User: A tyrosine on one strand of my target, a PaaI family thioesterase from Gammaproteobacteria, lies beneath the first helix of an 85-residue minibinder.

Target: MANNTIDTSLAEKSITKNRAEHEQAVDPRTLSGLELLTALIDQQVPPPSIADTMGVYLVEVREGYAKFQATASAQHLNPMGGVHGGFACTALDSATGCAVHTMLKPGEGYGTIDINVKMMRPIPVGKTLYAESQVINMSKSLGVSEGKLVDDEGKLYAYASCTCKIIR

Starting binder: NESNRRQIRRLQYKLKILMYEFFGSLMQKYEEENPDGGDPAEQREAYRKAYEEEQKYMRELDDMDIEELEEKLAEIEAQLAELQQ

Predicted starting complex, target first:
């Protein structure tokens, strides 16, 4: 049988070159989740591309807590002209996942198993909202968090519960 | 030089947050002036124009140096203060 293994040496060289070209003191693999997300807010690491796509930006983290600013624009509408429910889902998925992420040690990861979102109020186009999340429980294999999408007066637009698998 | 690239990224991140807030405030002002939505075709056109302006500003950030980004930041902060009075 012919060996079809792809040569990875070029990929390894590209990864090494990218690190040198960016000259960052921060290596994400050595950071706890809280340290990594703090570095993201400080722009020592790049934000995920979905932030610009959805207008959802991480603005605060603490142990077991994450806060995003979320502002729906004309690109987030459903066919009837209202803000698509997926906007709220993305904001709350980001917050609930990041809250769990803040509890993780270097090298640990997570993946969302389940998120349940309750839509409480229609989201106005252009209204700045905040997706805030707190961890409810951490076990060896699961992280559980809840989140709320609120305005600056605390009015509730959506609520989520989230379960993440912890990957060691 | 790495310090400059990091500073550019920090300014861009802050500006993106503020630009969404600014364009959001303009859309909210439109909604206040048209409480029943107005003519649906006019509303869709207003939202298309707002989206195109948002995308233009987002693209412009990618090409700005630190001095330009700082000037834009001061501009957007002043515009937000005026809208929120």
């Amino acid at each position: 049988m012919a060996n079809n293994t792809i040569d990875t040496s070029l990929a390894e060289k590209s990864i090494t070159k990218n690190r040198a070209e960016h000259e960052q003191a921060v290596d994400p693999r050595t950071l706890s989740g809280l340290e990594l997300l703090t570095a993201l807010i400080d722009q020592q690491v790049p934000p995920p591309s979905i932030a610009d796509t959805m207008g959802v930006y991480l603005v605060e983290v603490r142990e077991g807590y994450a806060k995003f600013q979320a502002t729906a624009s004309a690109q987030h509408l459903n066919p009837m002209g209202g803000v698509h429910g997926g906007f709220a889902c993305t904001a709350l998925d980001s917050a609930t996942g990041c809250a769990v992420h803040t509890m993780l040690k270097p090298g640990e990861g997570y993946g969302t198993i389940d998120i349940n979102v309750k839509m409480m109020r229609p989201i106005p186009v252009g209204k700045t909202l905040y997706a805030e999340s707190q961890v409810i429980n951490m076990s060896k294999s699961l992280g559980v968090s809840e989140g709320k999408l609120v305005d600056d007066e605390g009015k509730l637009y959506a609520y989520a519960s989230c379960t993440c698998k912890i990957i060691r | 030089n790495e310090s400059n690239r990091r500073q550019i990224r920090r300014l861009q991140y802050k500006l993106k947050i503020l630009m969404y807030e600014f364009f959001g405030s303009l859309m909210q002002k439109y909604e206040e002036e048209n409480p029943d939505g107005g003519d649906p075709a006019e509303q869709r056109e207003a939202y298309r124009k707002a989206y195109e302006e948002e995308q233009k500003y987002m693209r412009e950030l990618d090409d700005m140096d630190i001095e330009e980004l700082e000037e834009k930041l001061a501009e957007i902060e002043a515009q937000l203060a005026e809208l929120q009075q």

Advisor: That is the target's Tyr57. The structures here are modeled, so every effect on binding is a prediction, not a measurement. Substitutions are always in the binder, and each mutant is compared with the reference, the best design so far.

User: In helix 1, binder Arg9 hydrogen-bonds to the target's Gln43 backbone. Binder Tyr13 packs against target Gln43, Pro47 and Tyr57 and hydrogen-bonds to the Leu58 backbone. What's the verdict on R9M with Y13F?

Advisor: Unfavourable, with much weaker predicted binding and no reliable placement. Both substitutions remove hydrogen-bonding groups, so either could be responsible.

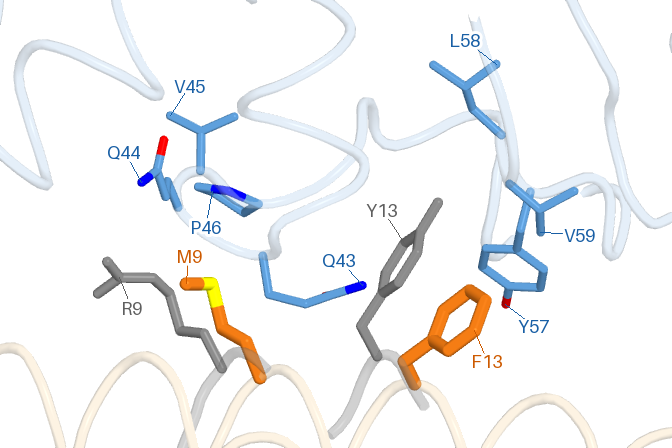
Y13F and R9M near target Gln43, Tyr57 and Leu58, with old side chains gray, new ones orange and target residues blue. Throughout, dashed lines are the polar contacts of just the one model drawn; the text follows the consensus of the predictions, so the two can differ.

User: Binder Arg5 grazes target Glu21. Is R5W with Y13M, at that same tyrosine, a gain or a loss?

Advisor: Seemingly a large loss, with no dependable modeled pose. Methionine lacks tyrosine's ring and hydroxyl, though the tryptophan may contribute.

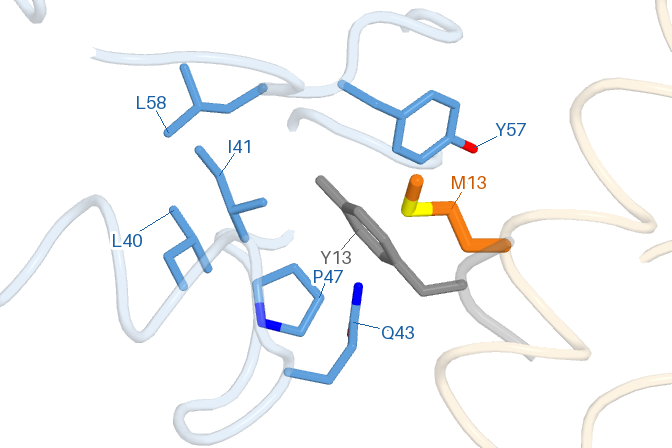
Y13M near target Gln43, Pro47, Tyr57 and Leu58.

User: Binder Arg6 rests against target Gln44, while binder Gln12 has no lasting contact. Is binding lower or higher after R6L with Q12R?

Advisor: Higher, as predicted, and this becomes the reference. Leu6 keeps the Gln44 contact, Arg12 finds no steady partner, and binder Gln55 gains a hydrogen bond to target Gln75. Leucine may supply the packing with less flexibility.

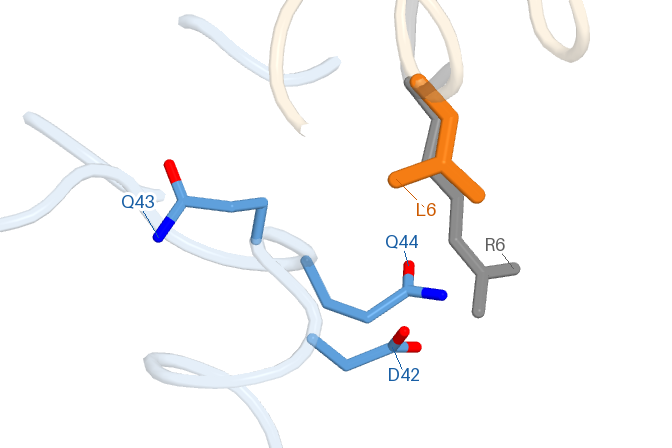
R6L near target Asp42, Gln43 and Gln44.

User: In helix 2, binder Glu54 hydrogen-bonds to target Ser73. Tell me whether E54M leaves binding better or worse.

Advisor: Worse, in the model. Methionine only grazes Ser73, and binder Tyr20 loses its hydrogen bonds to target Asp52 and Gln75. New contacts with target Val125 and Gly126 apparently don't compensate.

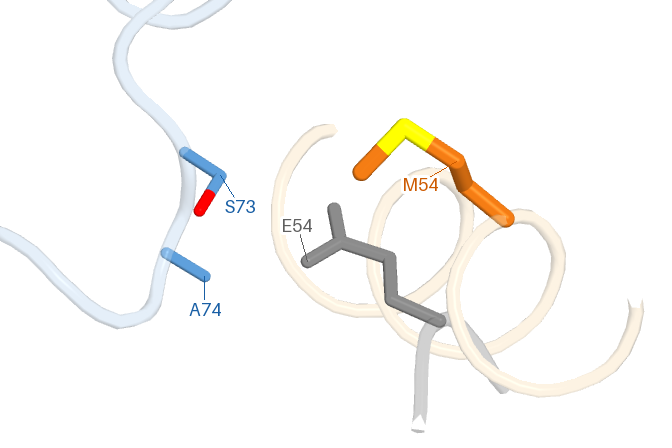
E54M beside target Ser73 and Ala74.

User: Binder Glu31 brushes target Val125. What's the verdict on E31W?

Advisor: Unfavourable, with weaker predicted binding. The large ring still only brushes Val125, and the contacts don't explain the decline.

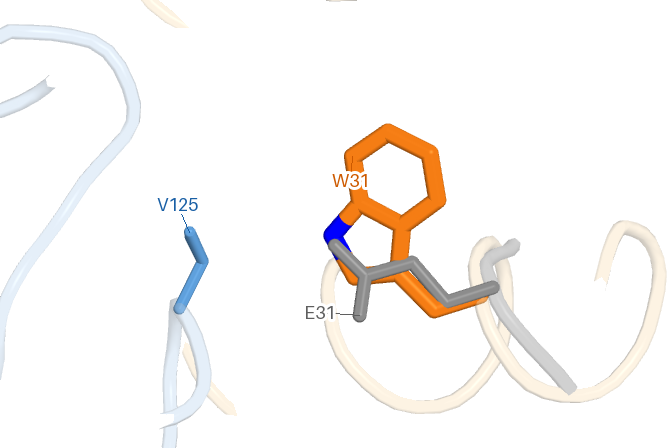
E31W beside target Val125.

User: Binder Gln28 lies against target Gly126 and Lys127, and binder Tyr51 against target Gln75. Are Q28A and Y51F, plus Y13H at the tyrosine bonded to target Leu58, a gain or a loss?

Advisor: Seemingly a loss, and the modeled placement is uncertain. Three contacting side chains shrink together, so none can be singled out.

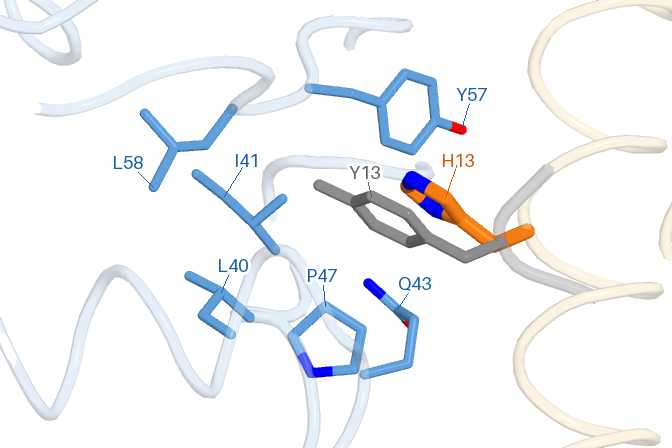
Y13H near target Gln43, Pro47, Tyr57 and Leu58.

User: Binder Tyr20 covers target Gly55, Tyr57, Thr71 and Ser73, hydrogen-bonding to Gln75 and the Asp52 backbone. Binder Gln28 meets the target's Gly126 loop, and binder Pro40 has no steady contact. Is binding lower or higher after Y20T, Q28Y and P40V?

Advisor: Much higher by prediction, making this the reference. Thr20 touches only target Thr71, Tyr28 spans target Pro124, Gly126 and Lys127, and Val40 stays clear. Binder Arg9 gains a hydrogen bond to the target's Glu21 backbone, while binder Glu54 and Gln55 lose theirs. A smaller residue at 20 and a ring at 28 may seat the helix better, but neither is isolated.

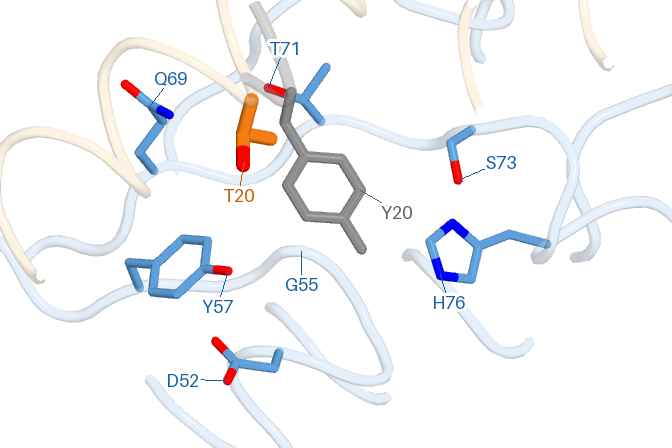
Y20T near target Asp52, Gly55, Tyr57, Thr71 and Ser73.

User: Binder Arg9 now bonds to the backbones of target Glu21 and Gln43. Binder Tyr51 packs against target Ala74 and hydrogen-bonds to Gln75. Does R9I with Y51H leave binding better or worse?

Advisor: Far worse, in the model. His51 keeps the tyrosine's contacts, whereas Ile9 merely rests on Gln43, suggesting that arginine's hydrogen bonds are missed.

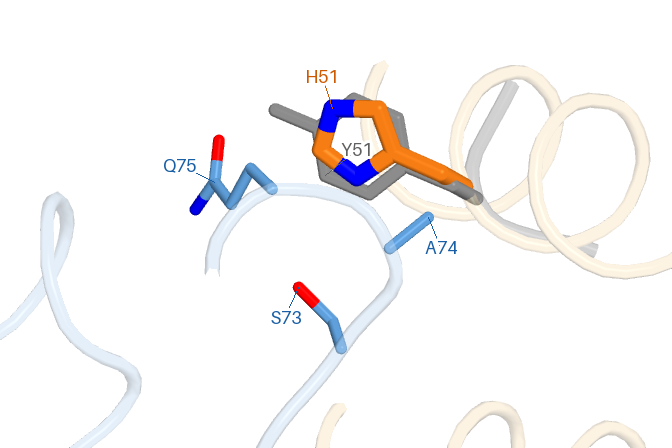
Y51H near target Ser73, Ala74 and Gln75.

User: Binder Tyr28 spans the target's Pro124 loop, binder Arg44 grazes target Pro79, and binder Tyr47 meets target Val125. What's the verdict on Y28W, R44L and Y47H?

Advisor: Unfavourable, with much weaker predicted binding. Trp28 loses target Gly126, though Leu44 reaches target Gly81 and His47 adds target Ala74 and Leu77. Tryptophan may fit the loop poorly, but the cause is unresolved.

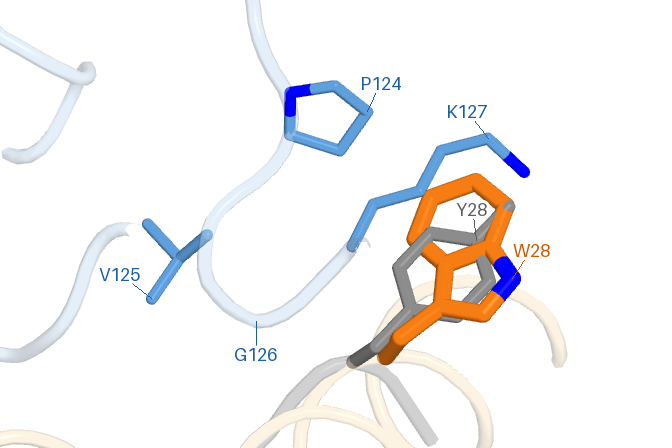
Y28W near target Pro124, Gly126 and Lys127.

User: Binder Arg10 forms a salt bridge and a backbone hydrogen bond with target Asp42, and binder Ser25 skims target Gly126. Is R10Y with S25Y a gain or a loss?

Advisor: Seemingly a loss, going by the prediction. Tyr25 still only skims, while Tyr10 packs against Asp42 without either bond. Nearby binder residues also lose contacts, so the missing charge plausibly loosens this end.

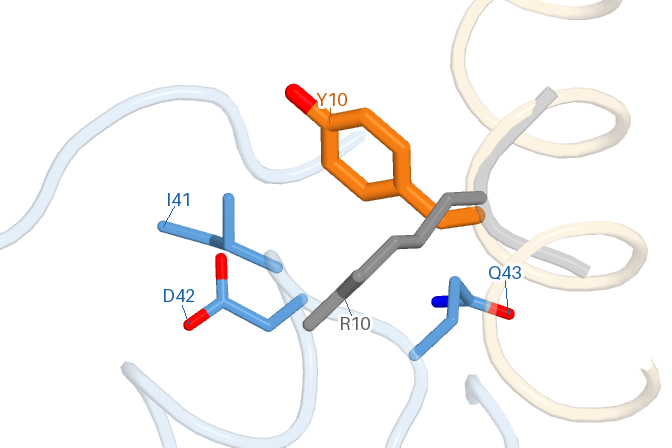
R10Y near target Ile41, Asp42 and Gln43.

User: Binder Glu31 still brushes target Val125. Is binding lower or higher after E31D?

Advisor: Higher, as computed, so this becomes the reference. Aspartate touches just as lightly, leaving the gain unexplained by contacts. Given the tryptophan result, a short acidic residue may suit this edge.

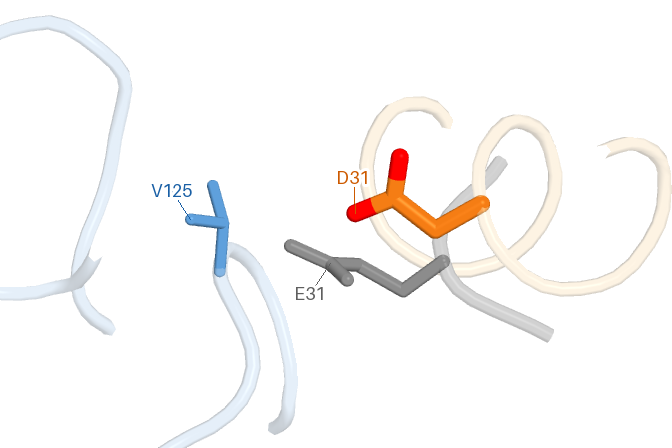
E31D beside target Val125.

User: Binder Tyr13 retains its packing and its bond to target Leu58, and binder Arg44 grazes target Pro79 to Gly81. Does Y13H with R44S leave binding better or worse?

Advisor: Far worse, by prediction. His13 keeps only target Gln43, Ser44 has no steady contact, and binder Lys16 comes off target Tyr57. Histidine is probably too short to reach the Leu58 backbone, though R44S may contribute.

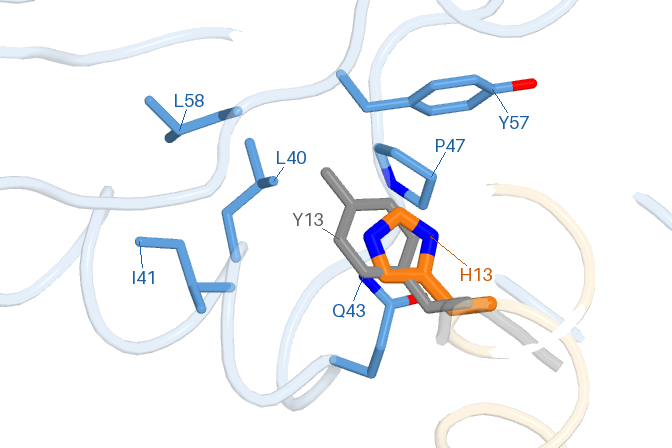
Y13H near target Gln43, Pro47, Tyr57 and Leu58.

User: Binder Arg12 sits near target Lys17, another positive charge. What's the verdict on R12Q?

Advisor: Neutral. Predicted binding is essentially unchanged, and the reference stays. Glutamine makes no steady contact, which hints that R6L drove the earlier paired gain.

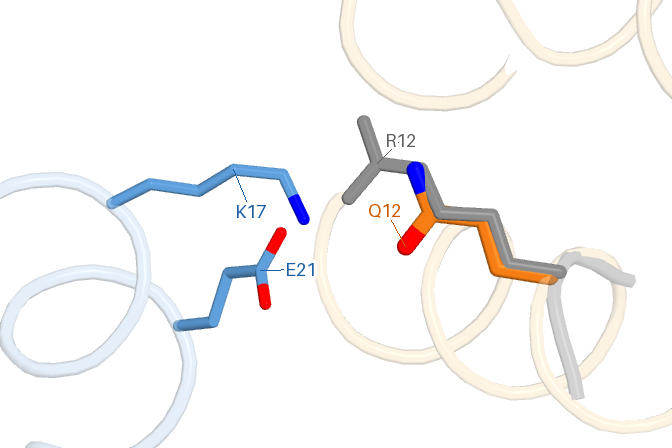
R12Q near target Lys17 and Glu21.

User: Binder Arg9 bonds to target Gln43, while binder Arg10 and Lys16 form salt bridges with target Asp42 and Asp52, respectively. Are R9V, R10A and K16E a gain or a loss?

Advisor: Seemingly a large loss, without a trustworthy modeled pose. Three positive charges disappear, and Glu16 would likely repel Asp52.

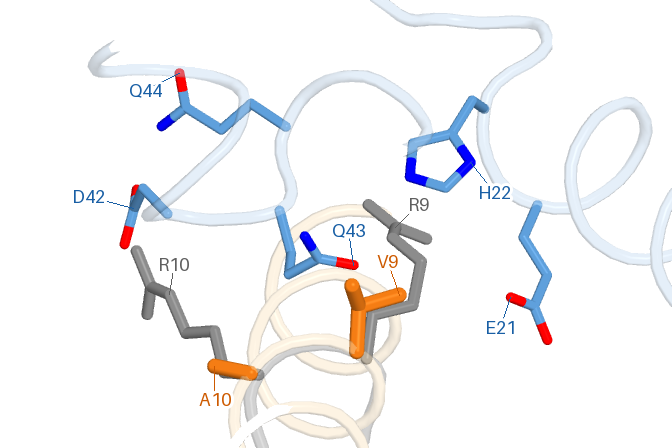
R9V and R10A, overlaid on the earlier design's pose, near target Glu21, Asp42 and Gln43.

User: Binder Arg48 and Glu52 have no steady contacts, unlike Arg9 with its bond to target Gln43. Is binding lower or higher after R9I, R48M and E52D?

Advisor: Much lower, as predicted. Ile9 packs against target Glu21, His22 and Gln43, Met48 grazes target Ala74, and binder Asp52 stays clear. Again, packing seems a poor replacement for arginine's hydrogen bonding.

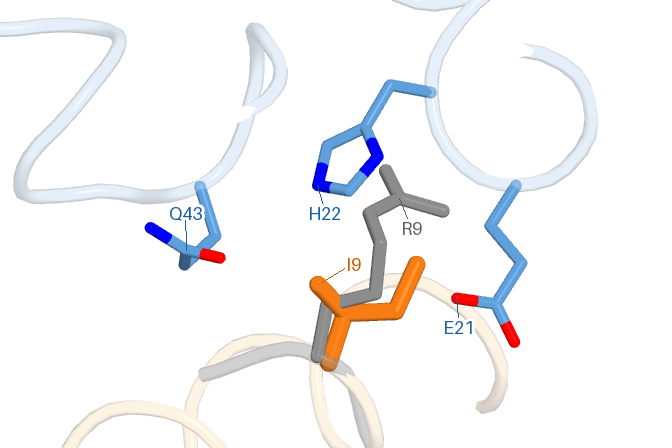
R9I near target Glu21, His22 and Gln43.

User: Binder Met58 brushes target Tyr57, while binder Arg48 and, in helix 3, Leu83 have no steady contact. Do R48Q, M58F and L83V leave binding better or worse?

Advisor: Neither; predicted binding looks about equal, so the reference stays. Gln48 grazes target Ala74, Phe58 grazes target Asp52 and Tyr57, and Val83 stays clear. These positions seem peripheral.

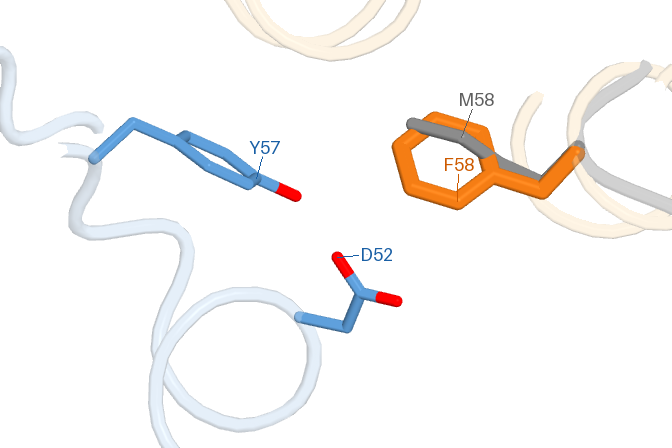
M58F near target Asp52 and Tyr57.

User: Which design comes out best, and what does this target want?

Advisor: The best carries R6L, Q12R, Y20T, Q28Y, E31D and P40V. It has a confidently modeled interface and far better predicted binding than the start.

Final binder: NESNRLQIRRLRYKLKILMTEFFGSLMYKYDEENPDGGDVAEQREAYRKAYEEEQKYMRELDDMDIEELEEKLAEIEAQLAELQQ

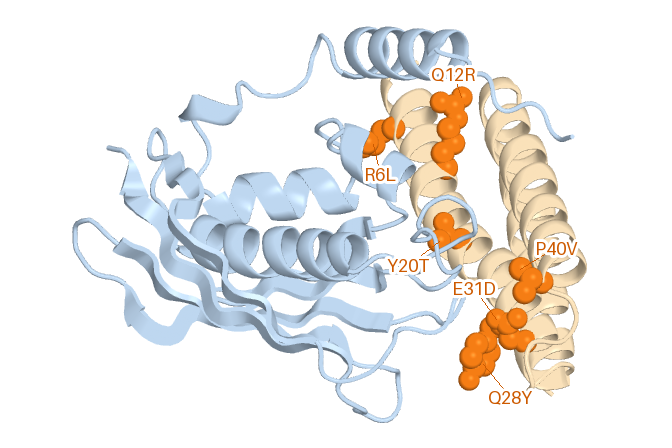
The final complex, with the target pale blue, the binder pale orange and side chains that differ from the start as orange spheres.

The predictions favor a first helix that combines packing with hydrogen bonds to the target's backbone. Binder Tyr13 offers a ring to target Pro47 and Tyr57 and a hydroxyl to Leu58, while binder Arg9 bonds to target Gln43. Every mutant replacing either fares worse, although always with other substitutions present. Positive side chains at binder positions 10 and 16 complement target Asp42 and Asp52.

They also favor binder Leu6 against target Gln44, Thr20 together with Tyr28 along target Thr71 and the Pro124 loop, and Asp31 at the edge. In helix 2, binder Tyr47 and Tyr51 cover target Leu77, Val125 and Gln75. Binder positions 12, 48, 58 and 83 appear tolerant. The predictions argue against tryptophan at 31, methionine at 54, and trading the first helix's polar anchors for hydrophobic packing.